The site on bacterial peptide deformylase poses a problem of mixed chemistry. Acidic and basic side chains sit among nonpolar ones, and loops offer backbone groups that need hydrogen-bond partners once water is displaced. A binder, here a nanobody, has to cover the greasy patches without stranding the polar groups between them.

Target sequence: MRGRRRTDLGSNLQDRWRHRQPLKSPATLSVRLYGDPVLRQPATRVSPPDEKLSELARCLEATMRVADGIGLAAPQVGISLQIALVDLRKVEKRPSSLEMAGKAVDWRTQMPLFFCNPVITLTRKREEAEEGCLSFPNVYGAVRRSLRIRMDYQDLQGRPMSLQAGGLLARALQHEVDHLQGILFIDRMEPEIRKSIAPSLLELMQTTQSKAKAG

Starting nanobody: EVQLVESGGGVVQPGRSLRLSCAASGFTISKQAMHWVRQAPGKGLEWIGYILTHGATRYNPSLKSLVTISRDDSTNTLYLQMNSLRAEDTAIYYCAKPRPPGSFWFPLDGILYWGKGTLVTVSS

Structure prediction before any mutation:
Amino acid sequence: MRGRRRTDLGSNLQDRWRHRQPLKSPATLSVRLYGDPVLRQPATRVSPPDEKLSELARCLEATMRVADGIGLAAPQVGISLQIALVDLRKVEKRPSSLEMAGKAVDWRTQMPLFFCNPVITLTRKREEAEEGCLSFPNVYGAVRRSLRIRMDYQDLQGRPMSLQAGGLLARALQHEVDHLQGILFIDRMEPEIRKSIAPSLLELMQTTQSKAKAG
Amino acid sequence: EVQLVESGGGVVQPGRSLRLSCAASGFTISKQAMHWVRQAPGKGLEWIGYILTHGATRYNPSLKSLVTISRDDSTNTLYLQMNSLRAEDTAIYYCAKPRPPGSFWFPLDGILYWGKGTLVTVSS
Repeated sequence: MRGRRRTDLGSNLQDRWRHRQPLKSPATLSVRLYGDPVLRQPATRVSPPDEKLSELARCLEATMRVADGIGLAAPQVGISLQIALVDLRKVEKRPSSLEMAGKAVDWRTQMPLFFCNPVITLTRKREEAEEGCLSFPNVYGAVRRSLRIRMDYQDLQGRPMSLQAGGLLARALQHEVDHLQGILFIDRMEPEIRKSIAPSLLELMQTTQSKAKAG
Repeated sequence: EVQLVESGGGVVQPGRSLRLSCAASGFTISKQAMHWVRQAPGKGLEWIGYILTHGATRYNPSLKSLVTISRDDSTNTLYLQMNSLRAEDTAIYYCAKPRPPGSFWFPLDGILYWGKGTLVTVSS
């Protein structure tokens, strides 16, 4: 029974999502901030194709664009499901690479990239770079990530997909897939870096908890 | 309204030091992550570093030993100390305030407000 923790928050949203009429245009959803328990829940697998899942995907995209982000995972909007997206097209100065079916692909043609039920295979080479997160306003820090990864996933039509990514795309995918496992970028920081942001994290958590009690 | 006014630029000889100032109004700089960026002639924007709300600083690794960011909360002013200046440090220098909420990918993509900039020319 307790292995269904996701149902306390996500299932209510899932049920409402499944029974509502389709919207004329996608709704933006509220981005959940650090301190919200949903960010720590491992998300539930999904079964695409599903029209309600596709509608959620459109809402995630709309939410990411309003928030001016380059990635967003469903737990960040309070929905504990294994679906996320990235869209790196607005980033000009950081290189990315993409291979699909063993061939190099212009990664820009694949954005926005939606993925369900992802599994990442890491490679040995790692790179340290600054990350931020929409769930952590005004918090930044260096995180080491694999420079190249393989991701196996399902698209919104339920097709099994596989890609290899490098550079910023690899970093972004690792960041978003972590969200689906309840892992946050602050968990990946070296201890000294984590310590340097600890006061900011405490303030953010207290603010989030204060709003939850008032509501 | 949010305003950022940089000052302290000018012509300086190679090897010298220079301190730039950024006077902020319309918000409290100690409540925001604050950045310095620069743009050399004919080049794109380059991130220099940031200072967080609690005072921790981080720098572009290529500039780490050459620059120091600080602030004075009592005057709401951000500073950039630059040492051992080189000709390639000739640029317009900007202070910047981040977008709220923060962007996933940040140095240059997470900035909402820019000052007018101050020109630093390093020439012999």

Every structure and outcome here is computed, so the verdicts reflect predicted interfaces rather than measured affinities. Residues are numbered sequentially along each chain, without an antibody numbering scheme.

At the start, the nanobody's CDR2 holds target E130 through Y50 and R58, while T53, H54 and A56 lie along the target helix bearing S196 and S200. In CDR3, R99 pairs with target D68, and F104 and W105 meet target I70. Each mutant is made from, and compared with, the best design so far, called the parent.

## Mutant 1

Our model suggests that R58I/F104Q greatly hinders recognition of the target. In the parent, R58 forms a salt bridge with target E130, and F104 rests against target I70, A172 and H175. Isoleucine removes the charge, and glutamine brings an amide to a largely nonpolar patch. The mutant has no reliable pose, so either loss could be responsible, and the parent stays.

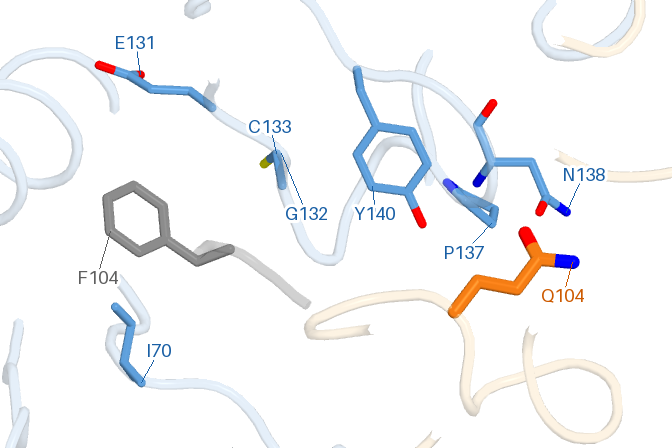
F104Q is laid onto the parent's pose near target I70, G132 and C133, with the old side chain gray, the new one orange and target residues blue. Here and below, any dashes link polar atoms that lie close in one sampled model; some don't hold up in repeat predictions, and the text doesn't count them.

## Mutant 2

Following Y50F/L52I/D109E, the complex is predicted to be far less stable. The swaps look conservative, but phenylalanine lacks the hydroxyl with which binder Y50 hydrogen-bonds to target E130. Binder L52 only grazes the target around Y140, as D109 does at target K90 and V91. The hydroxyl is thus a natural suspect, although no dependable structure emerges to support this.

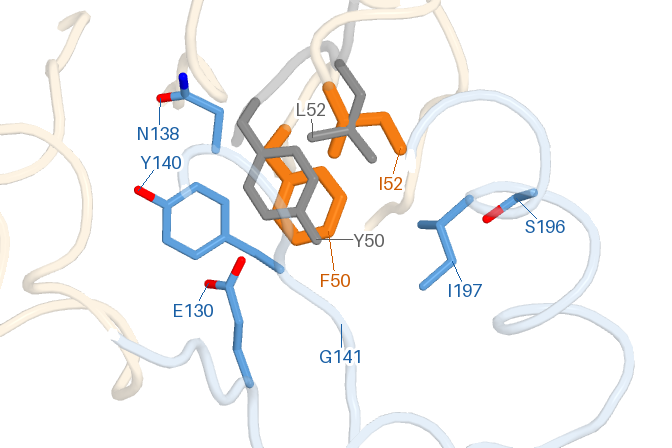
Y50F and L52I are shown with target E130, N138, Y140 and I197.

## Mutant 3

H54R/A56Q/F106V weakens predicted affinity. The parent's H54 lies against target P199 and hydrogen-bonds to S200, its A56 sits on target S196, and its F106 just brushes target E130. Longer side chains may fit poorly where CDR2 runs so close to a helix, but the mutant cannot be placed with confidence. The starting design remains the parent.

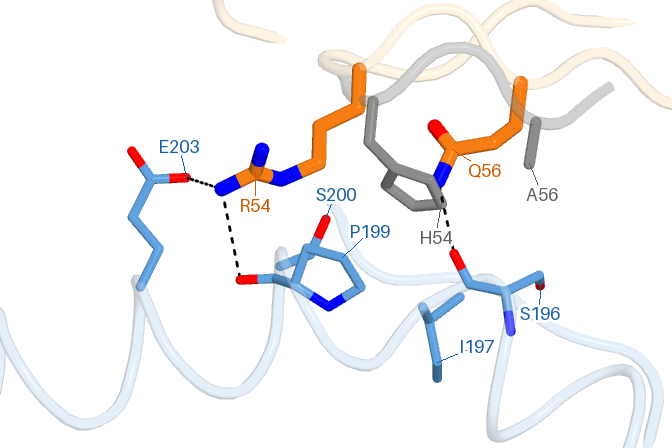
H54R and A56Q appear beside target S196, P199, S200 and E203.

## Mutant 4

Q32S/T53P/P100Y appears beneficial to predicted binding. In CDR3, P100 has no lasting contact, whereas tyrosine reaches target V66, A67 and D68. In CDR2, P53 rests on target N138 and hydrogen-bonds through its backbone to target S200, the threonine's former partner. CDR1 position 32 only skims target N138 before and after.

The added packing plausibly outweighs the loss of binder R99's salt bridge to target D68, though no swap is tested alone. All three carry forward in the new parent.

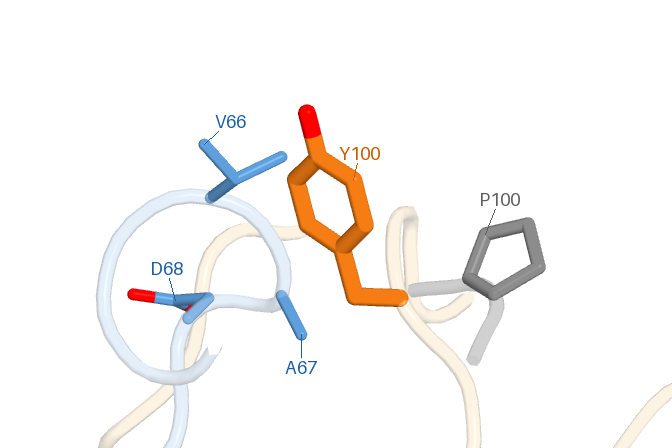
P100Y is shown with target V66, A67 and D68.

## Mutant 5

The model suggests that W105Q/D109Y hinders recognition. In this parent, W105 nestles among target I70, E131, R171, A172 and H175 and hydrogen-bonds to the G132 backbone. Glutamine keeps only the I70 contact. Binder D109 touches target V91 and pairs with R94, while tyrosine finds no steady partner. A new hydrogen bond from binder Y50 to the target Y140 backbone apparently cannot repay these losses.

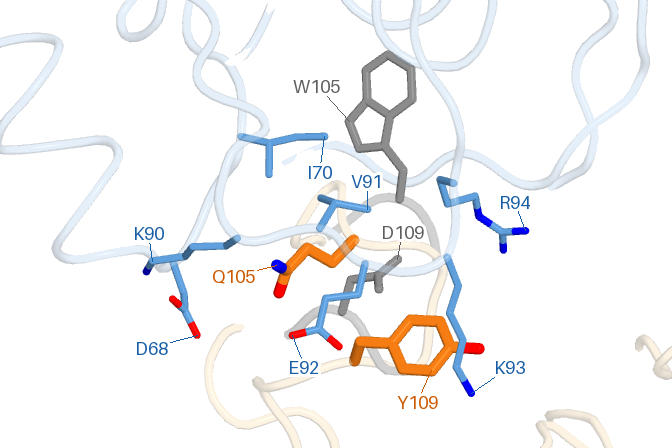
W105Q and D109Y are drawn with target I70, K90, V91 and R94.

## Mutant 6

After L52H/P101K, the modelled complex is much less stable and has no trustworthy pose. The parent's L52 leans on target Y140, and its P101 fits against target P137 and N138. Histidine makes the first contact more polar, while lysine adds charge and releases a constraint on the CDR3 backbone. Either could disturb the fit along this target loop.

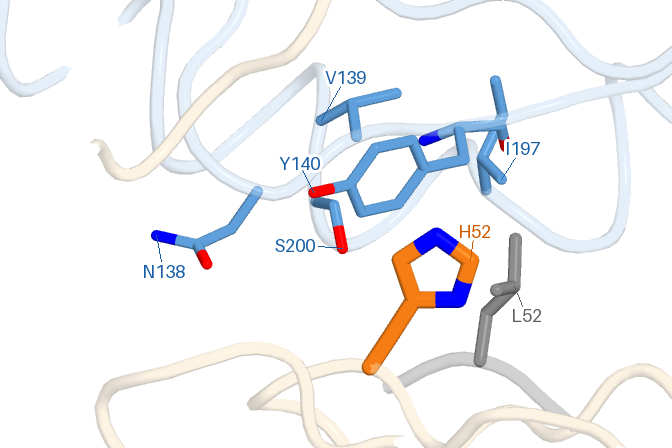
L52H is shown near target N138, Y140 and I197.

## Mutant 7

S32Y/Y100M/S103R sharply weakens predicted affinity. It enlarges a CDR1 residue beside target N138, removes the ring covering target V66 through D68, and replaces the small serine touching D68. Arginine might seem a good partner for that aspartate, but it also needs room. With no convincing pose, crowding cannot be separated from loss of the ring.

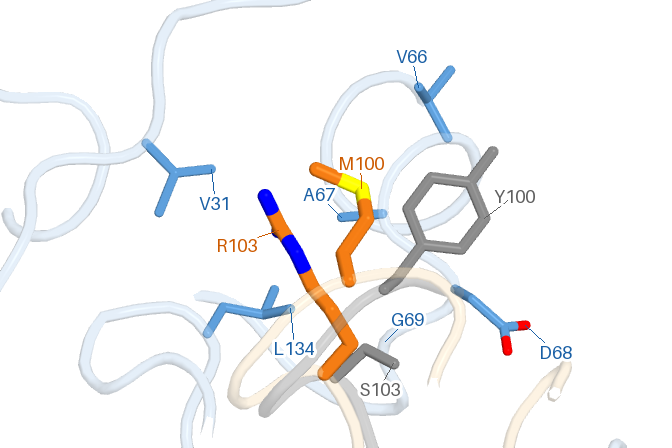
S103R and Y100M are laid onto the parent's pose near target V66, A67, D68 and L134.

## Mutant 8

R58E/S103R appears highly detrimental to modelled binding. Glutamate puts a negative charge where binder R58 pairs with target E130, so repulsion is a reasonable inference. However, arginine again replaces binder S103 beside target D68, and the mutant's placement is too uncertain to apportion blame. The parent is still mutant 4.

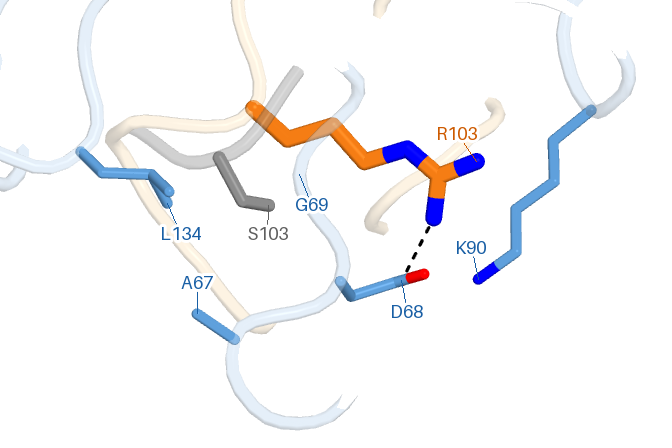
S103R is drawn among target A67, D68, G69 and L134.

## Mutant 9

Our model suggests that W105F/I111L impairs recognition. Phenylalanine keeps the tryptophan's packing partners and adds target L168, but has no ring NH to offer target G132, which now bonds to the backbone of binder F104. Meanwhile, L111 loses the packing and backbone hydrogen bond that binder I111 makes with target D68. The cost could lie with either CDR3 swap.

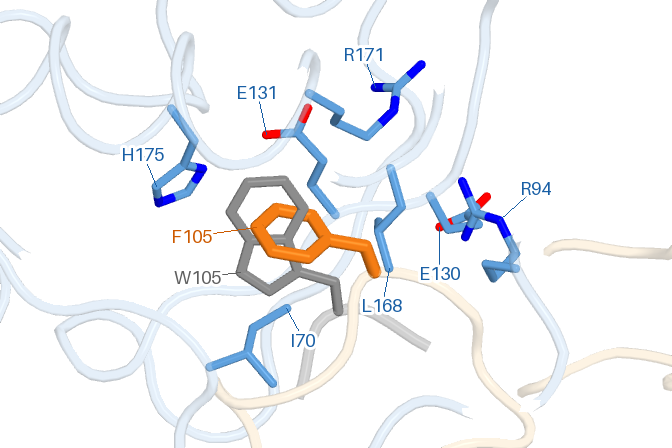
W105F is shown with target I70, E131, L168, R171 and H175.

## Mutant 10

Following R58N/P101R/F104R, the complex is expected to be far less stable. Asparagine cannot keep the salt bridge to target E130, and arginines replace nonpolar residues lying on target P137, N138 and I70. Burying those charges would probably be costly, but the prediction settles on no clear arrangement to inspect.

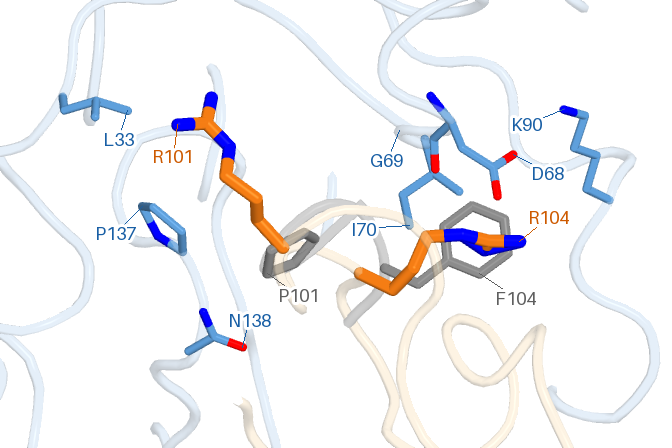
F104R and P101R appear with target D68, I70, P137 and N138.

## Mutant 11

F104S/W105M/G110N leaves predicted affinity about where it is. S104 gives up packing on target I70, and N110 only brushes target D68 and Y140. M105 loses the hydrogen bond to target G132 but still lies against I70, E131, A172 and H175. In this combination, then, neither the aromatic ring nor its hydrogen bond is indispensable, perhaps because methionine preserves much of the nonpolar cover. The parent is retained.

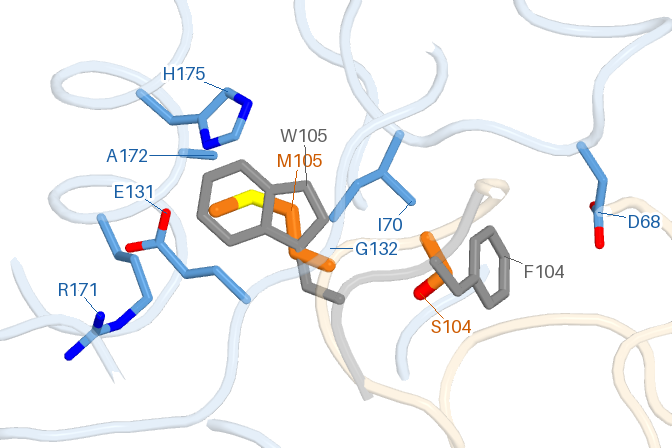
W105M and F104S are shown among target I70, E131, G132, A172 and H175.

## Mutant 12

P53G/R58N looks very harmful to predicted binding. Glycine removes the ring resting on target N138 and loosens CDR2, while asparagine again forfeits the charge facing target E130. No reliable pose results. Every mutant lacking binder R58 has fared badly, which suggests that its salt bridge matters, although other swaps always accompany the loss.

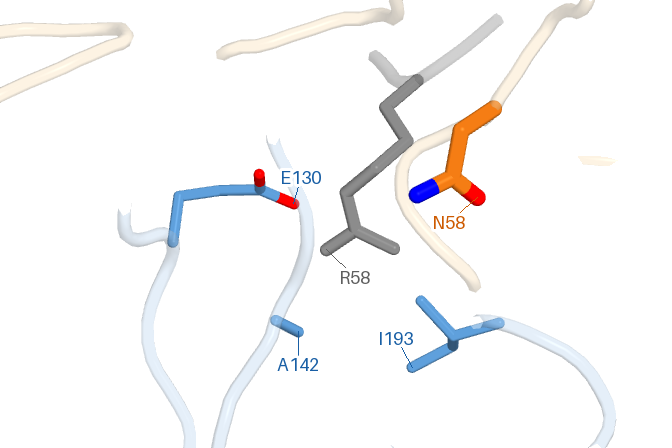
R58N is drawn with target E130, A142 and I193.

## Mutant 13

The model suggests that P53Y/S103M/F104E severely hinders recognition. Larger residues replace the proline against target N138 and the serine against target D68. Glutamate replaces the ring on target I70, bringing an acid near the already acidic D68. Crowding and repulsion are both plausible, but the mutant's position is too doubtful to tell.

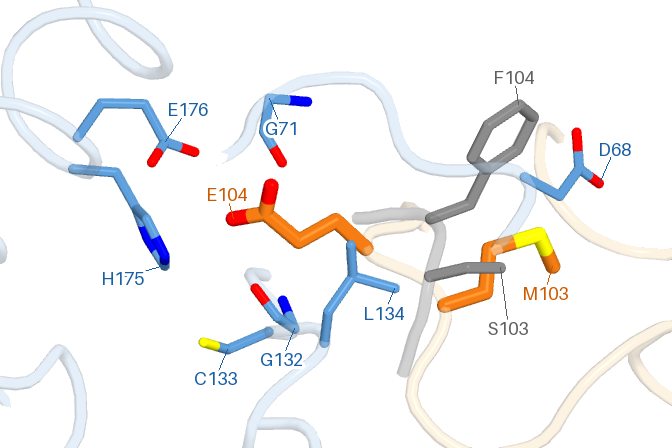
F104E and S103M appear near target D68, G132, C133 and H175.

## Mutant 14

With L52Q/W105D, the computed complex is much less stable and lacks a credible pose. Glutamine makes the contact with target Y140 polar. Aspartate is far too short to span the surface that tryptophan covers from target I70 to H175, and its charge would lie near target E131. Both swaps sacrifice nonpolar packing, the likeliest explanation.

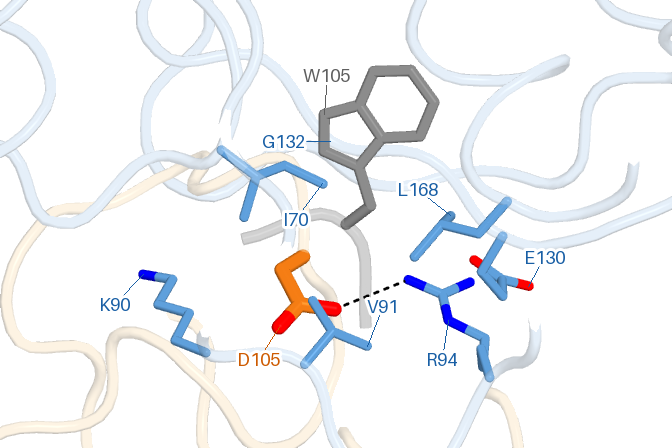
W105D is shown with target I70, E130, G132 and L168.

## Mutant 15

S103G/F104M improves predicted affinity. G103 trades serine's packing on target D68 for glancing contacts along that loop and with target L134. Where F104 rests only on target I70, M104 also reaches D68 and K90, and its backbone hydrogen-bonds to that of D68.

Nearby, binder W105 gains packing on target G132 and L168, and D109 bonds to the target E92 backbone, although binder G102 loses a backbone bond to target L134. Glycine and a flexible nonpolar neighbor may together let CDR3 settle more closely. This mutant becomes the parent.

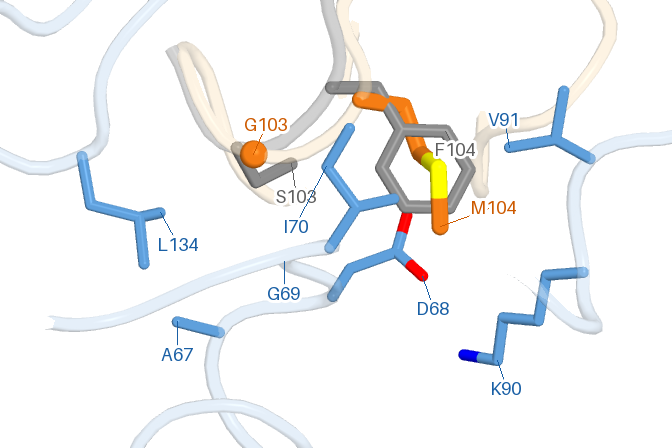
F104M and S103G are drawn with target D68, I70, K90 and L134.

## Mutant 16

S32N/P53T/Y100P appears strongly detrimental to predicted binding. Positions 53 and 100 return to their starting residues, losing their packing on target N138 and on target V66 through D68, respectively. N32, like serine, hardly reaches target N138.

The pose shifts, and binder K31 loses its bonds to target N138 and E203, while P101 also leaves N138. Binder T53 bonds to target S200, R99 regains target D68 and G103 bonds to target C133, apparently without making up the difference. The parent stands.

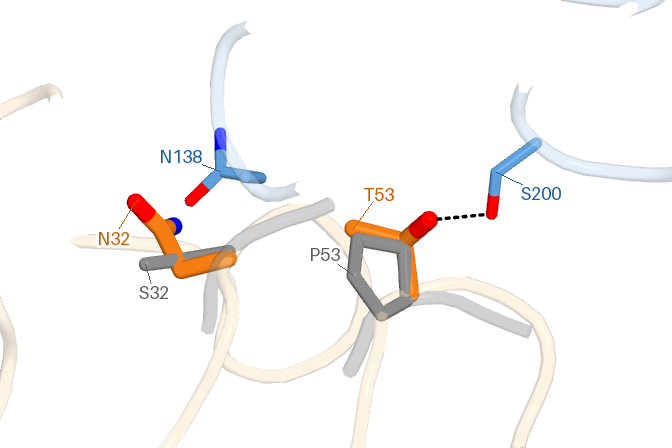
P53T and S32N are shown beside target N138 and S200.

## Mutant 17

Our model suggests that L52N/D109E/G110F greatly impairs recognition. Asparagine replaces the leucine on target Y140, glutamate lengthens a side chain fitted to target V91 and the E92 backbone, and phenylalanine adds bulk beside target D68. No secure pose is available to show which matters most.

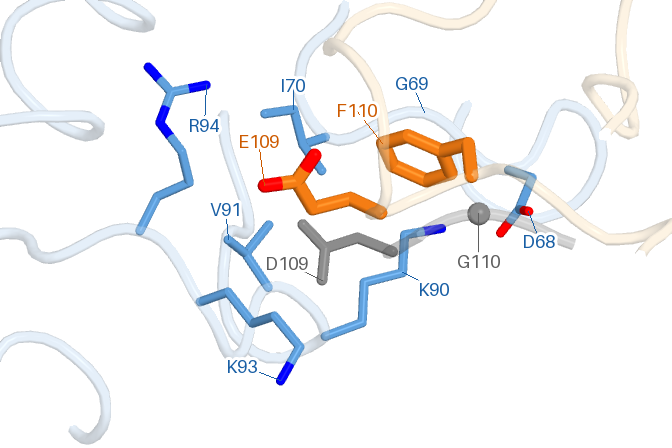
D109E and G110F appear with target D68, K90, V91 and R94.

## Mutant 18

Following P98L/G110F, the complex is predicted to be far less stable. Both CDR3 positions go from slight contact to real packing, L98 on target Y140 and F110 on target D68, I70 and K90. But binder Y100 loses its packing on target D68, I111 its hydrogen bond to that residue, and M104 its contact with target K90. The added bulk seems to displace more useful interactions, and neither swap is kept.

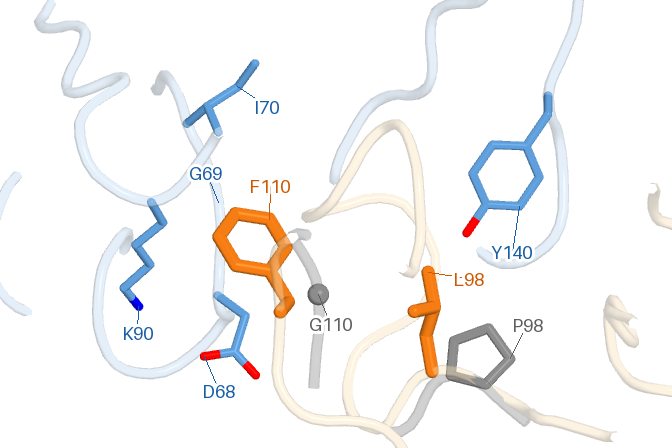
G110F and P98L are drawn with target D68, I70, K90 and Y140.

## The resulting design

The best design is mutant 15, which carries Q32S/T53P/P100Y/S103G/F104M. Its interface is modelled with confidence, and its predicted binding is far better than that of the start.

Final nanobody: EVQLVESGGGVVQPGRSLRLSCAASGFTISKSAMHWVRQAPGKGLEWIGYILPHGATRYNPSLKSLVTISRDDSTNTLYLQMNSLRAEDTAIYYCAKPRYPGGMWFPLDGILYWGKGTLVTVSS

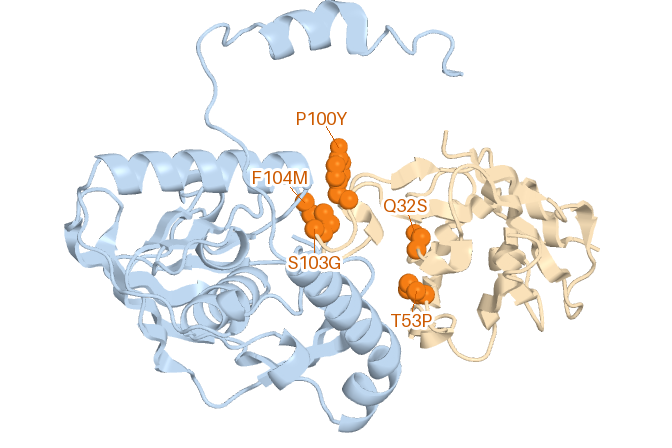
The whole final complex shows the target in pale blue and the binder in pale orange, with side chains that differ from the start as orange spheres.

The predictions favor a CDR3 that combines nonpolar cover with backbone hydrogen bonds. Binder Y100 lays a ring on target V66 through D68, P101 meets target P137 and N138, and G102 bonds to the target C133 backbone. Glycine at 103 paired with methionine at 104 suits the target loop around D68, which binder I111 also holds. Position 105 favors a large nonpolar side chain between target I70 and H175: tryptophan also bonds to target G132, while methionine is tolerated in one combination. The short acid at binder 109 reaches target V91 and E92.

Outside CDR3, the favored design keeps a positive R58 and the Y50 hydroxyl facing target E130, leucine at 52 on target Y140, and proline at 53 on target N138. Binder K31 and A33 bond to N138 through their backbones, while K31 and H54 engage target E203.

Because the swaps come in groups, these individual preferences remain inferences. Taken together, the predictions favor avoiding loss of the charge at binder 58, polar replacements at 52, charged residues at 101, 104 or 105, and bulky side chains at 103 or 110.